Engineer: The surface in question belongs to a bacterial chalcone isomerase domain-containing protein. What does the nanobody have to cover there? I'm numbering both chains sequentially as shown.
Target: MKILLKDCICASFLFSIVSSFAAEFEDPLQDLRLVGEAQLRVFFWRIYDSSIYTTSGSYEGVEPGLALKIEYRRAIDGDEFISRTGEEWEKLGLLSDESSEWLAKLEEFLPSVIRGDVIILKVGDNLESIFHYNFERIGEIKTPQFTRDFLSIWLSEKSSYPKLQQQLIGR
Starting nanobody: QVQLVESGGGLVQPGGSLRLSCAASRSISPLEAVGWYRQAPGKERESVASHLSGSPPVYADSVKGRFTISRDNAKNTVYLQMNSLKPEDTAVYYCTTPSIFLGSYSWGQGTQVTVSS

Folding the sequences together gives this model.
């Protein structure tokens, strides 16, 4: 009698825990199709592998369901993410009064990365940017213009790395 | 944006030495790669020497043992020491500090190195 009750309680508790964890680790790339992929190299070093996913498997511009995945091959300090984001926006002529607010928001949740770490930006239904670090959701920025400006770093035809941009969009 | 100015090129006899300098307008981050490219007439730019903090310097096979990259962080300056120069080292030499975030490269005017007797 005592053993059967303990076993029933433990099974119920474990089922609840498993269900909760499964919901938290939903794959942001689930049901998406690969559009293209590119490797960033600087001099003799591989820096990261990048890829674009969409629901259709083609790139039609920034749209709900688009995902950018970056798998790092080297450590990068989080402050460098912020500094380089601002520099790339400046090169693209995208700096605005809102840019500093967006950089501050990124700084709140974007981590430093080590080799093998994965960052994913998933575009939500309202064009929000939803960030995952190693398949855990870490933050979001709801402003659609942020999503367009941030993804322009990789996907604009005026990108600082035009070969990488072409490969990412499947060309 | 960082501005980079190359200097120290010139005409030198085979077997001679030159030291190239690259002055940066700001501090170079430890996470910025630094290095030298060169372009000979009618050829594509090629990487010559590079360094990323936390890694050993890397050189093209054609210059290993003859060229040495270094930097002086206090002066925001990158150097390329070129020894035992050969006529095939004749090129315009470019310094660059591409971000490892996106690998963007900017090219200045460079500095001409001519190895001829």
């Amino acid at each position: 009698m005592k053993i059967l009750l303990k076993d029933c309680i433990c099974a119920s508790f474990l089922f609840s825990i498993v269900s909760s964890f499964a919901a938290e680790f939903e794959d942001p790339l689930q049901d998406l199709r690969l559009v293209g992929e590119a490797q960033l190299r600087v001099f003799f070093w591989r820096i990261y592998d990048s890829s674009i996913y969409t629901t259709s498997g083609s790139y039609e511009g920034v749209e709900p369901g688009l995902a950018l995945k970056i798998e790092y091959r080297r450590a990068i300090d989080g402050d460098e993410f912020i500094s380089r984001t601002g520099e790339e926006w400046e090169k693209l002529g995208l700096l605005s009064d809102e840019s500093s607010e967006w950089l501050a928001k990124l700084e709140e949740f974007l981590p430093s990365v080590i080799r093998g770490d994965v960052i994913i930006l998933k575009v939500g239904d309202n064009l929000e940017s939803i960030f995952h670090y190693n398949f855990e959701r870490i933050g979001e920025i709801k402003t659609p213009q942020f999503t367009r400006d941030f993804l322009s770093i990789w996907l604009s035809e005026k990108s600082s790395y035009p070969k990488l941009q072409q490969q990412l969009i499947g060309r | 944006q960082v501005q980079l100015v190359e200097s120290g090129g010139g005409l030198v006899q085979p077997g001679g030495s030159l030291r190239l300098s690259c002055a940066a307008s700001r501090s170079i981050s430890p996470l910025e790669a630094v290095g030298w490219y060169r372009q000979a007439p009618g050829k594509e730019r090629e990487s010559v020497a590079s360094h990323l903090s936390g890694s050993p310097p890397v050189y093209a096979d054609s210059v290993k043992g003859r060229f040495t990259i270094s930097r002086d962080n206090a002066k925001n300056t990158v150097y390329l020491q070129m020894n035992s120069l050969k006529p095939e080292d004749t090129a315009v030499y470019y310094c660059t500090t591409p971000s490892i975030f996106l690998g963007s490269y900017s090219w200045g005017q460079g500095t001409q190195v001519t190895v001829s007797s």

Analyst: It covers a greasy strand edge flanked by charge. Target residues Leu40, Val42, Phe43, Phe44, Trp45, Ile47 and Tyr48 supply the hydrophobic part. Beside them lie helices carrying acids (Glu80, Glu87, Glu88, Glu90) and bases (Arg84, Lys91), with Arg74 to Asp77 on one loop and Ser160 and Tyr161 on another. All structures and outcomes discussed here are computed; none has been measured. The starting nanobody has no confidently modelled pose, so its contacts are unknown.

Engineer: The first variant carries two swaps, S50Q in CDR2 and S104I in CDR3. How does it fare?

Analyst: It ranks lower than the parent sequence, which stays. Neither sequence has a trustworthy pose, so contacts can't explain the result. Both swaps replace a small serine with something larger, and crowding is a possible reason, but the pair can't be separated.

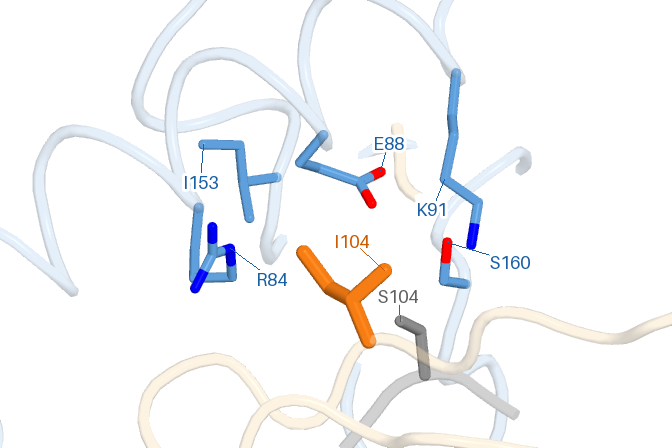
S104I in close-up, old side chain gray, new one orange, with target residues Arg84, Glu88, Lys91, Ile153 and Ser160 in blue. Throughout, dashed lines are the polar contacts of just the one model drawn; the text counts only contacts that most of the models share.

Engineer: Next is G103F, also in CDR3. What does a large aromatic do in place of glycine?

Analyst: Predicted binding is weaker, and the parent sequence is kept. The pose remains uncertain before and after, so there is no contact to blame. Phenylalanine adds much bulk and removes glycine's flexibility; either could plausibly disturb the loop.

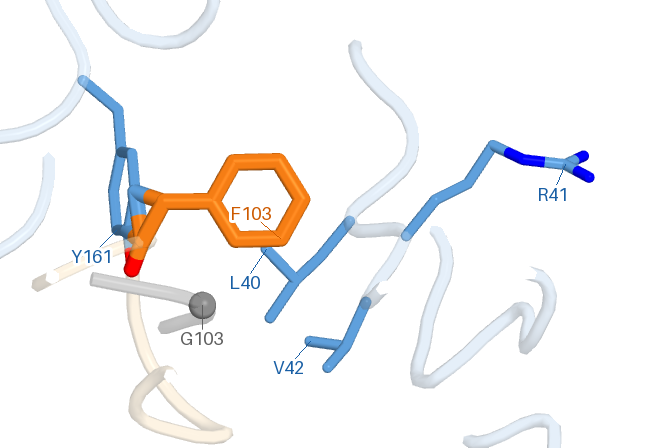
G103F in close-up, with target residues Leu40, Arg41, Val42 and Tyr161.

Engineer: And G35M, at the end of CDR1?

Analyst: This variant is less likely to bind, by the model, so it is dropped. Again no reliable pose shows why. Methionine is far larger than glycine, and this position may simply lack room for it.

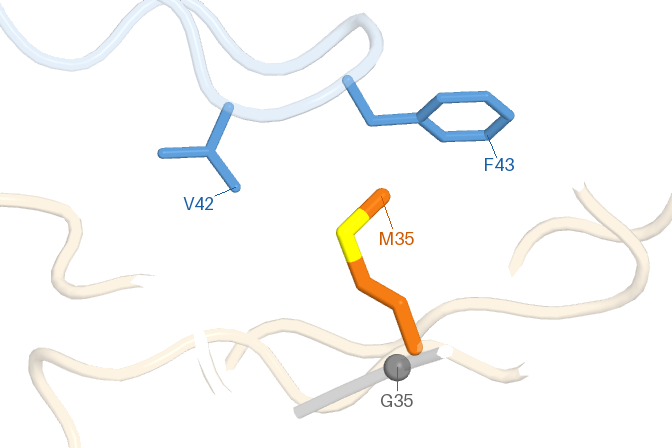
G35M in close-up, with target residues Val42 and Phe43.

Engineer: L52I in CDR2 only moves a methyl group. Does the model notice?

Analyst: It does: the variant ranks higher and becomes the parent sequence. A confident pose now appears, with Ile52 packed against the target's Trp45 and Arg74. A hydrophobic side chain suits Trp45, but leucine is hydrophobic too. With no reliable pose for Leu52, the contacts don't show why isoleucine does better.

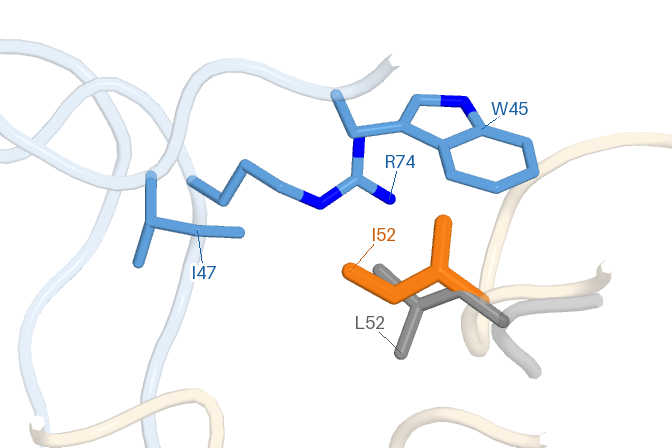
L52I in close-up, with target residues Trp45, Ile47 and Arg74.

Engineer: Now two swaps together: H51W in CDR2 and G103V in CDR3.

Analyst: The pair is predicted to be strongly deleterious, and the parent sequence stands. There, His51 only grazes Trp45, while Gly103 lightly touches Leu40, Val42 and Tyr161. The variant loses its confident pose. Both new side chains are bulkier, so a clash at either place is plausible; the model doesn't say which matters more.

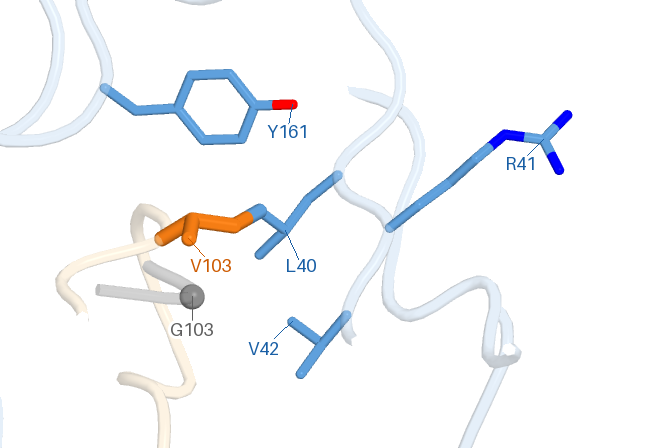
G103V in close-up, with target residues Leu40, Arg41, Val42 and Tyr161.

Engineer: G35M returns, this time alongside I100F in CDR3. What happens?

Analyst: Predicted binding is much weaker, and the parent sequence is unchanged. In it, Gly35 makes slight contact with Phe43 and Ile100 packs against Ile76. Neither contact can be relied on in the variant, whose pose is no longer confident. Added size is a likely problem, though this pair alone can't assign the blame.

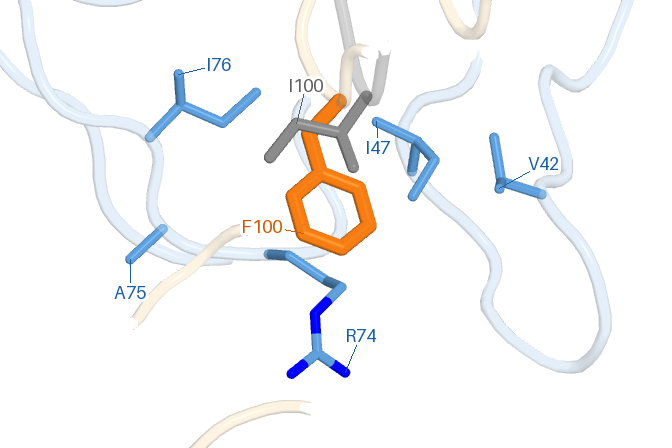
I100F in close-up, with target residues Val42, Ile47, Arg74, Ala75 and Ile76.

Engineer: Then P30I in CDR1 with G54L in CDR2?

Analyst: The variant ranks lower, so neither swap is carried forward. Pro30 has no lasting contact with the target and Gly54 only skims Arg74, so little direct contact was at stake. The confident pose still disappears. Leucine's bulk near Arg74 may contribute, but the contacts leave the result largely unexplained.

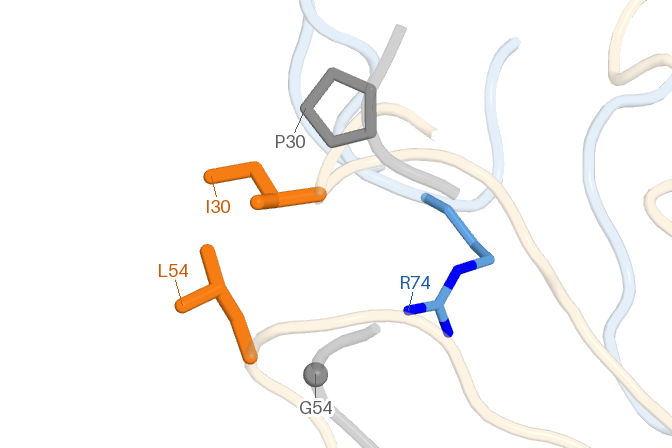
G54L and P30I in close-up, with target residue Arg74.

Engineer: What about I100F by itself?

Analyst: On its own it is predicted to be strongly deleterious, and the parent sequence keeps Ile100. The swap trades a branched aliphatic side chain packed on Ile76 for a larger, flat aromatic, and the confident pose goes. Phenylalanine is hydrophobic as well, so size or shape is the likelier difficulty in this background.

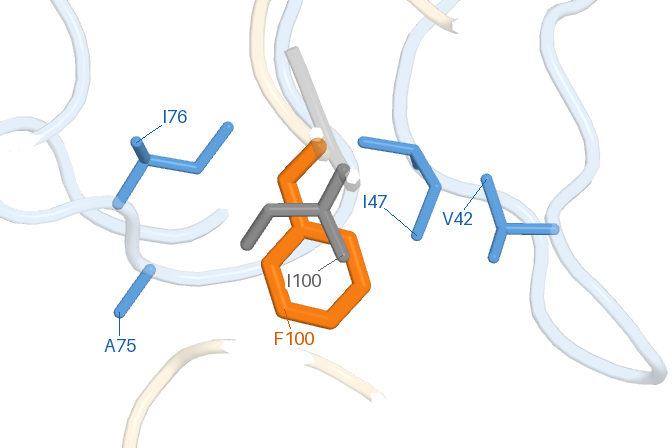
I100F in close-up, with target residues Val42, Ile47, Ala75 and Ile76.

Engineer: The next variant pairs S29H in CDR1 with L102T in CDR3.

Analyst: It is more likely to bind, by the model, and becomes the parent sequence. His29 lightly touches Asp79 and Glu80, where Ser29 reached only Glu80. Leu102 packed on Glu88, Ile153 and Tyr161; Thr102 has looser contact with those three plus Leu40, Tyr48 and Ser160. A more polar side chain may suit this mixed surface, but the gain belongs to the pair.

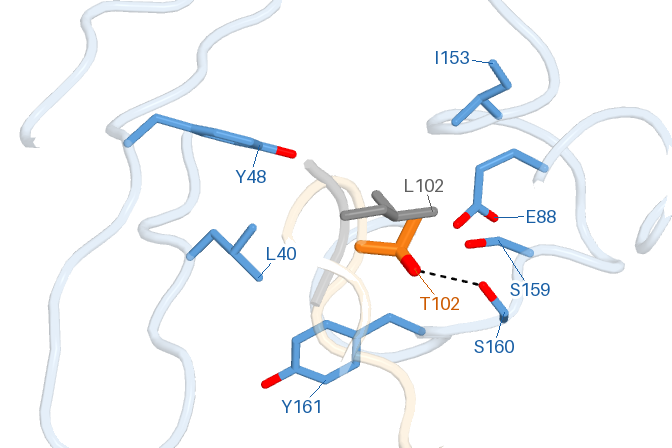
L102T in close-up, with target residues Leu40, Tyr48, Glu88, Ile153, Ser159, Ser160 and Tyr161.

Engineer: S99P is also in CDR3. What is at stake there?

Analyst: A hydrogen bond to the target's Glu88, and predicted binding is much weaker without Ser99. The parent sequence therefore stays. Proline has no hydroxyl to offer the acid, and its rigid ring may also disturb the loop. No confident pose survives.

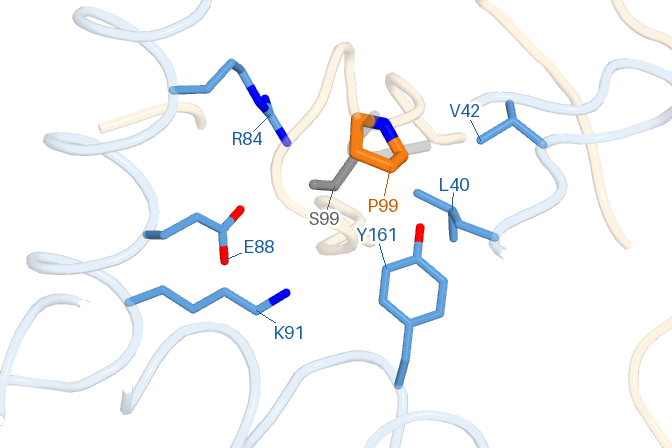
S99P in close-up, with target residues Leu40, Val42, Arg84, Glu88, Lys91 and Tyr161.

Engineer: Proline again, now as I52P in CDR2?

Analyst: This one ranks lower and is set aside. Pro52 still packs on Trp45 but no longer on Arg74, and the neighbouring Ser53 loses its backbone hydrogen bond to Arg74. Thr102 gains packing on Ile153, evidently not enough to compensate. Proline's smaller, stiffer side chain probably fits less well here.

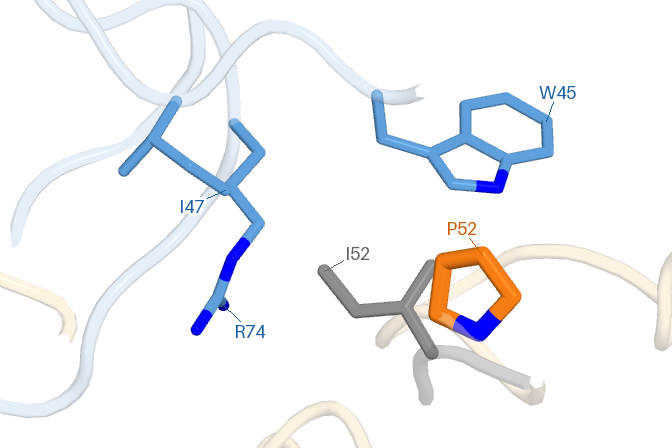
I52P in close-up, with target residues Trp45, Ile47 and Arg74.

Engineer: How does R26K in CDR1 do with G103Y in CDR3?

Analyst: Together they are predicted to be strongly deleterious, leaving the parent sequence as it was. Arg26 forms a salt bridge with Glu87 and packs on it; Gly103 makes only light contact with Leu40, Val42 and Tyr161. The variant has no dependable pose. Lysine keeps the positive charge, so tyrosine's bulk is the more obvious suspect, though not a proven one.

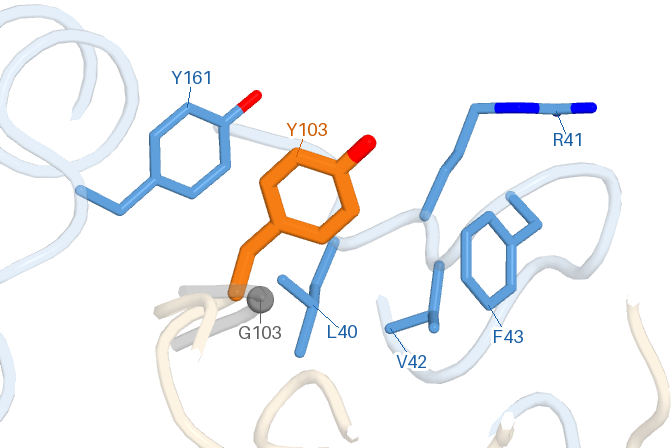
G103Y in close-up, with target residues Leu40, Arg41, Val42, Phe43 and Tyr161.

Engineer: And H29Q, back in CDR1?

Analyst: Predicted to be neutral, so His29 is retained. Gln29 packs on Glu80, whereas His29 lightly touches Asp79 and Glu80. Both side chains are polar and can sit beside acids, which may be why the model hardly distinguishes them.

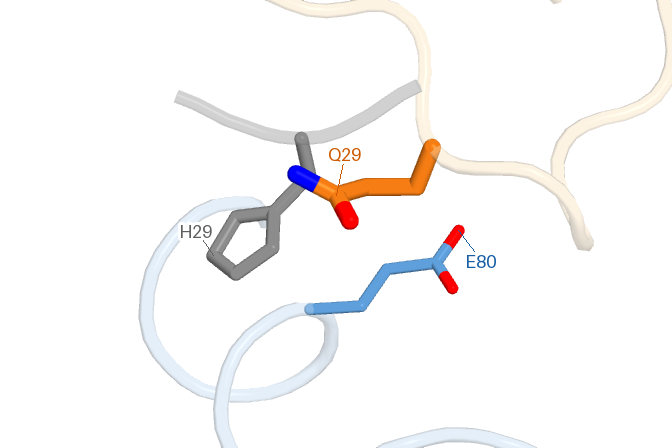
H29Q in close-up, with the old binder laid onto the new pose and target residue Glu80.

Engineer: L31S, two positions along?

Analyst: Predicted binding is stronger, and this variant becomes the parent sequence. Leu31 has no stable contact with the target; Ser31 hydrogen-bonds to Glu80. A small polar side chain plausibly suits this acidic edge better than a greasy one.

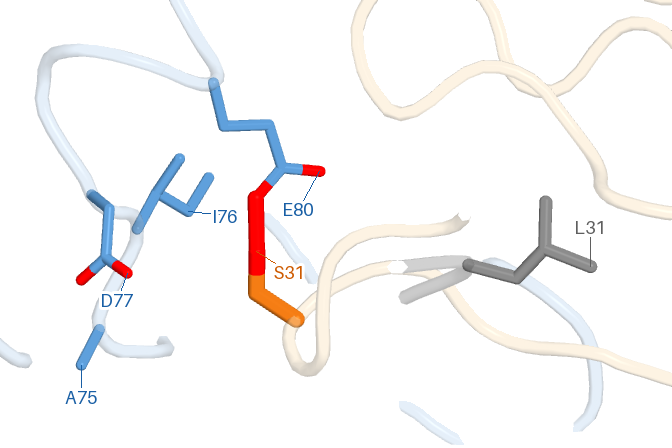
L31S in close-up, with the old binder laid onto the new pose and target residues Ala75, Ile76, Asp77 and Glu80.

Engineer: Position 104 comes up again, as S104E. Isn't there an acid nearby on the target?

Analyst: There is, Glu88, yet the variant ranks higher and is the new parent sequence. Glu104 keeps the hydrogen bond and packing that Ser104 had with Ser160, and adds a salt bridge with Lys91. That attraction probably outweighs the repulsion from Glu88.

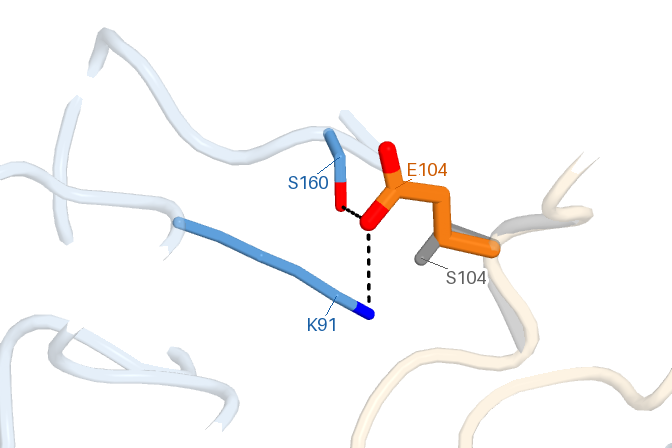
S104E in close-up, with target residues Lys91 and Ser160.

Engineer: What does R26G do when it is the only swap?

Analyst: It is less likely to bind, by the model, so Arg26 remains. Arg26 packs on Arg84 and Glu87 and has its salt bridge with Glu87, despite sitting near the like-charged Arg84. Gly26 has no steady contact. Gln1 also loses packing on Lys91, and His29 its contacts with Asp77. New contacts from Glu32 to Glu80 and Ser55 to Arg74 don't make up the difference. Losing the charge pair is the likeliest reason.

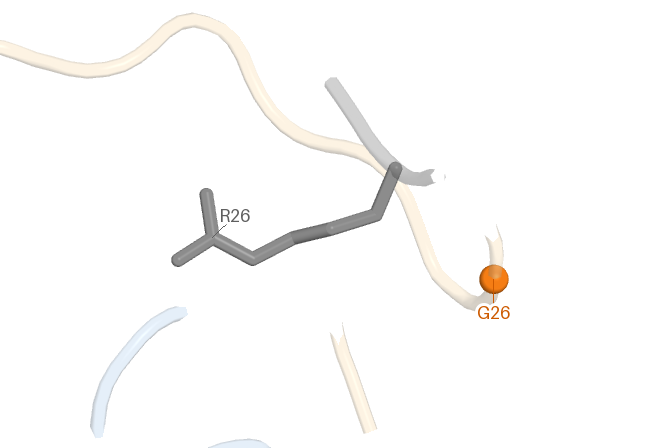
R26G in close-up, with the old binder laid onto the new pose; no target residue is close enough to be drawn.

Engineer: F101I swaps an aromatic for an aliphatic in CDR3. Is the ring needed?

Analyst: Apparently not: the model sees no real change, and the parent sequence keeps Phe101. Ile101 retains the backbone hydrogen bond to Tyr48 and packing on Phe81, Arg84, Glu88 and Trp154, losing Thr85 and Ile153. Ser55 and Thr102 gain hydrogen bonds to Arg74 and Glu88. Either hydrophobic side chain seems able to fill this site.

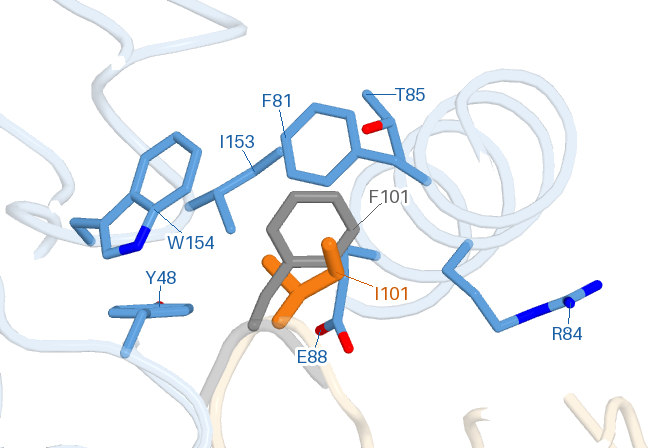
F101I in close-up, with target residues Tyr48, Phe81, Arg84, Thr85, Glu88, Ile153 and Trp154.

Engineer: Last, H29G in CDR1 joins I100F in CDR3.

Analyst: This pair is predicted to be beneficial and is carried forward. Gly29 gives up His29's contacts with Asp77, keeping only a light touch on Glu80. Phe100 still packs on Ile76, Glu80 and Arg84, and adds Phe81, a natural aromatic partner. Ser31 gains packing on Ile76 and hydrogen bonds to Asp77's backbone and, through its own backbone, to Glu80. Why I100F fares differently than before is unresolved: the background has changed, and H29G comes with it.

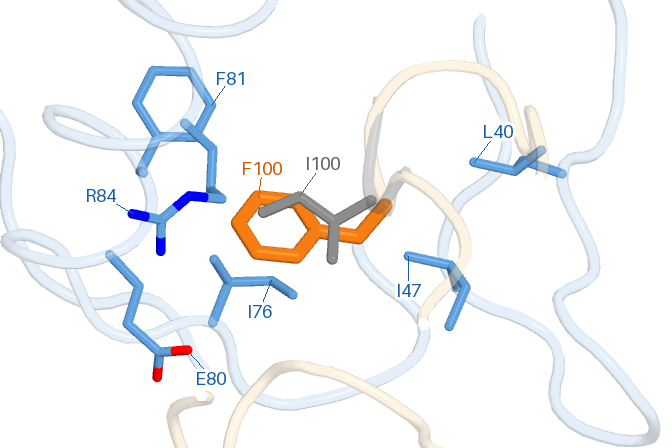
I100F in close-up, with target residues Leu40, Ile47, Ile76, Glu80, Phe81 and Arg84.

Engineer: So which sequence ends up best?

Analyst: That last variant, which ranks far higher than the start and has a confidently modelled interface. It combines S29G, L31S, L52I, I100F, L102T and S104E.
Final nanobody: QVQLVESGGGLVQPGGSLRLSCAASRSIGPSEAVGWYRQAPGKERESVASHISGSPPVYADSVKGRFTISRDNAKNTVYLQMNSLKPEDTAVYYCTTPSFFTGEYSWGQGTQVTVSS

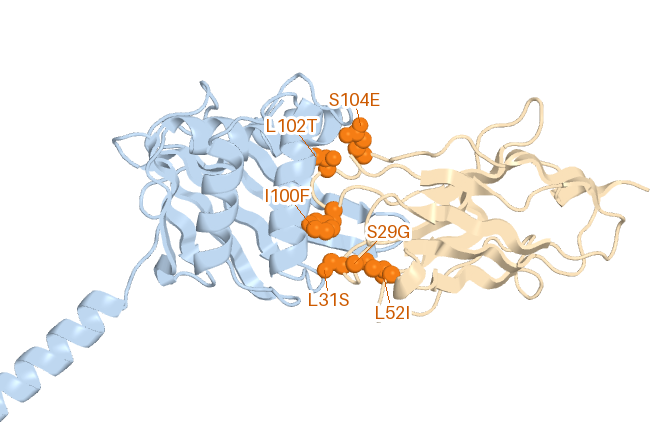
The whole final complex, target pale blue and binder pale orange, with side chains that differ from the start as orange spheres.

Engineer: What does this target want from a binder?

Analyst: The predictions favor hydrophobic side chains over the strand edge: Ile52 and Val58 in CDR2 on Trp45, and Pro98 in CDR3 and Tyr37 in the framework on Phe43. Position 101 wants a large hydrophobic, aromatic or not. Around that core they favor matched polarity: Arg26 for Glu87, Ser31 for Glu80, Ser99 for Glu88, and Glu104 for Lys91. Position 29 is tolerant, with histidine and glutamine about equal.

What to avoid is proline at 52 or 99, and methionine at 35. Keep glycine at 103: phenylalanine fails there alone, and valine and tyrosine fail in company. Treat Phe100 as dependent on its background, and Thr102 as promising but never tested apart from its partner.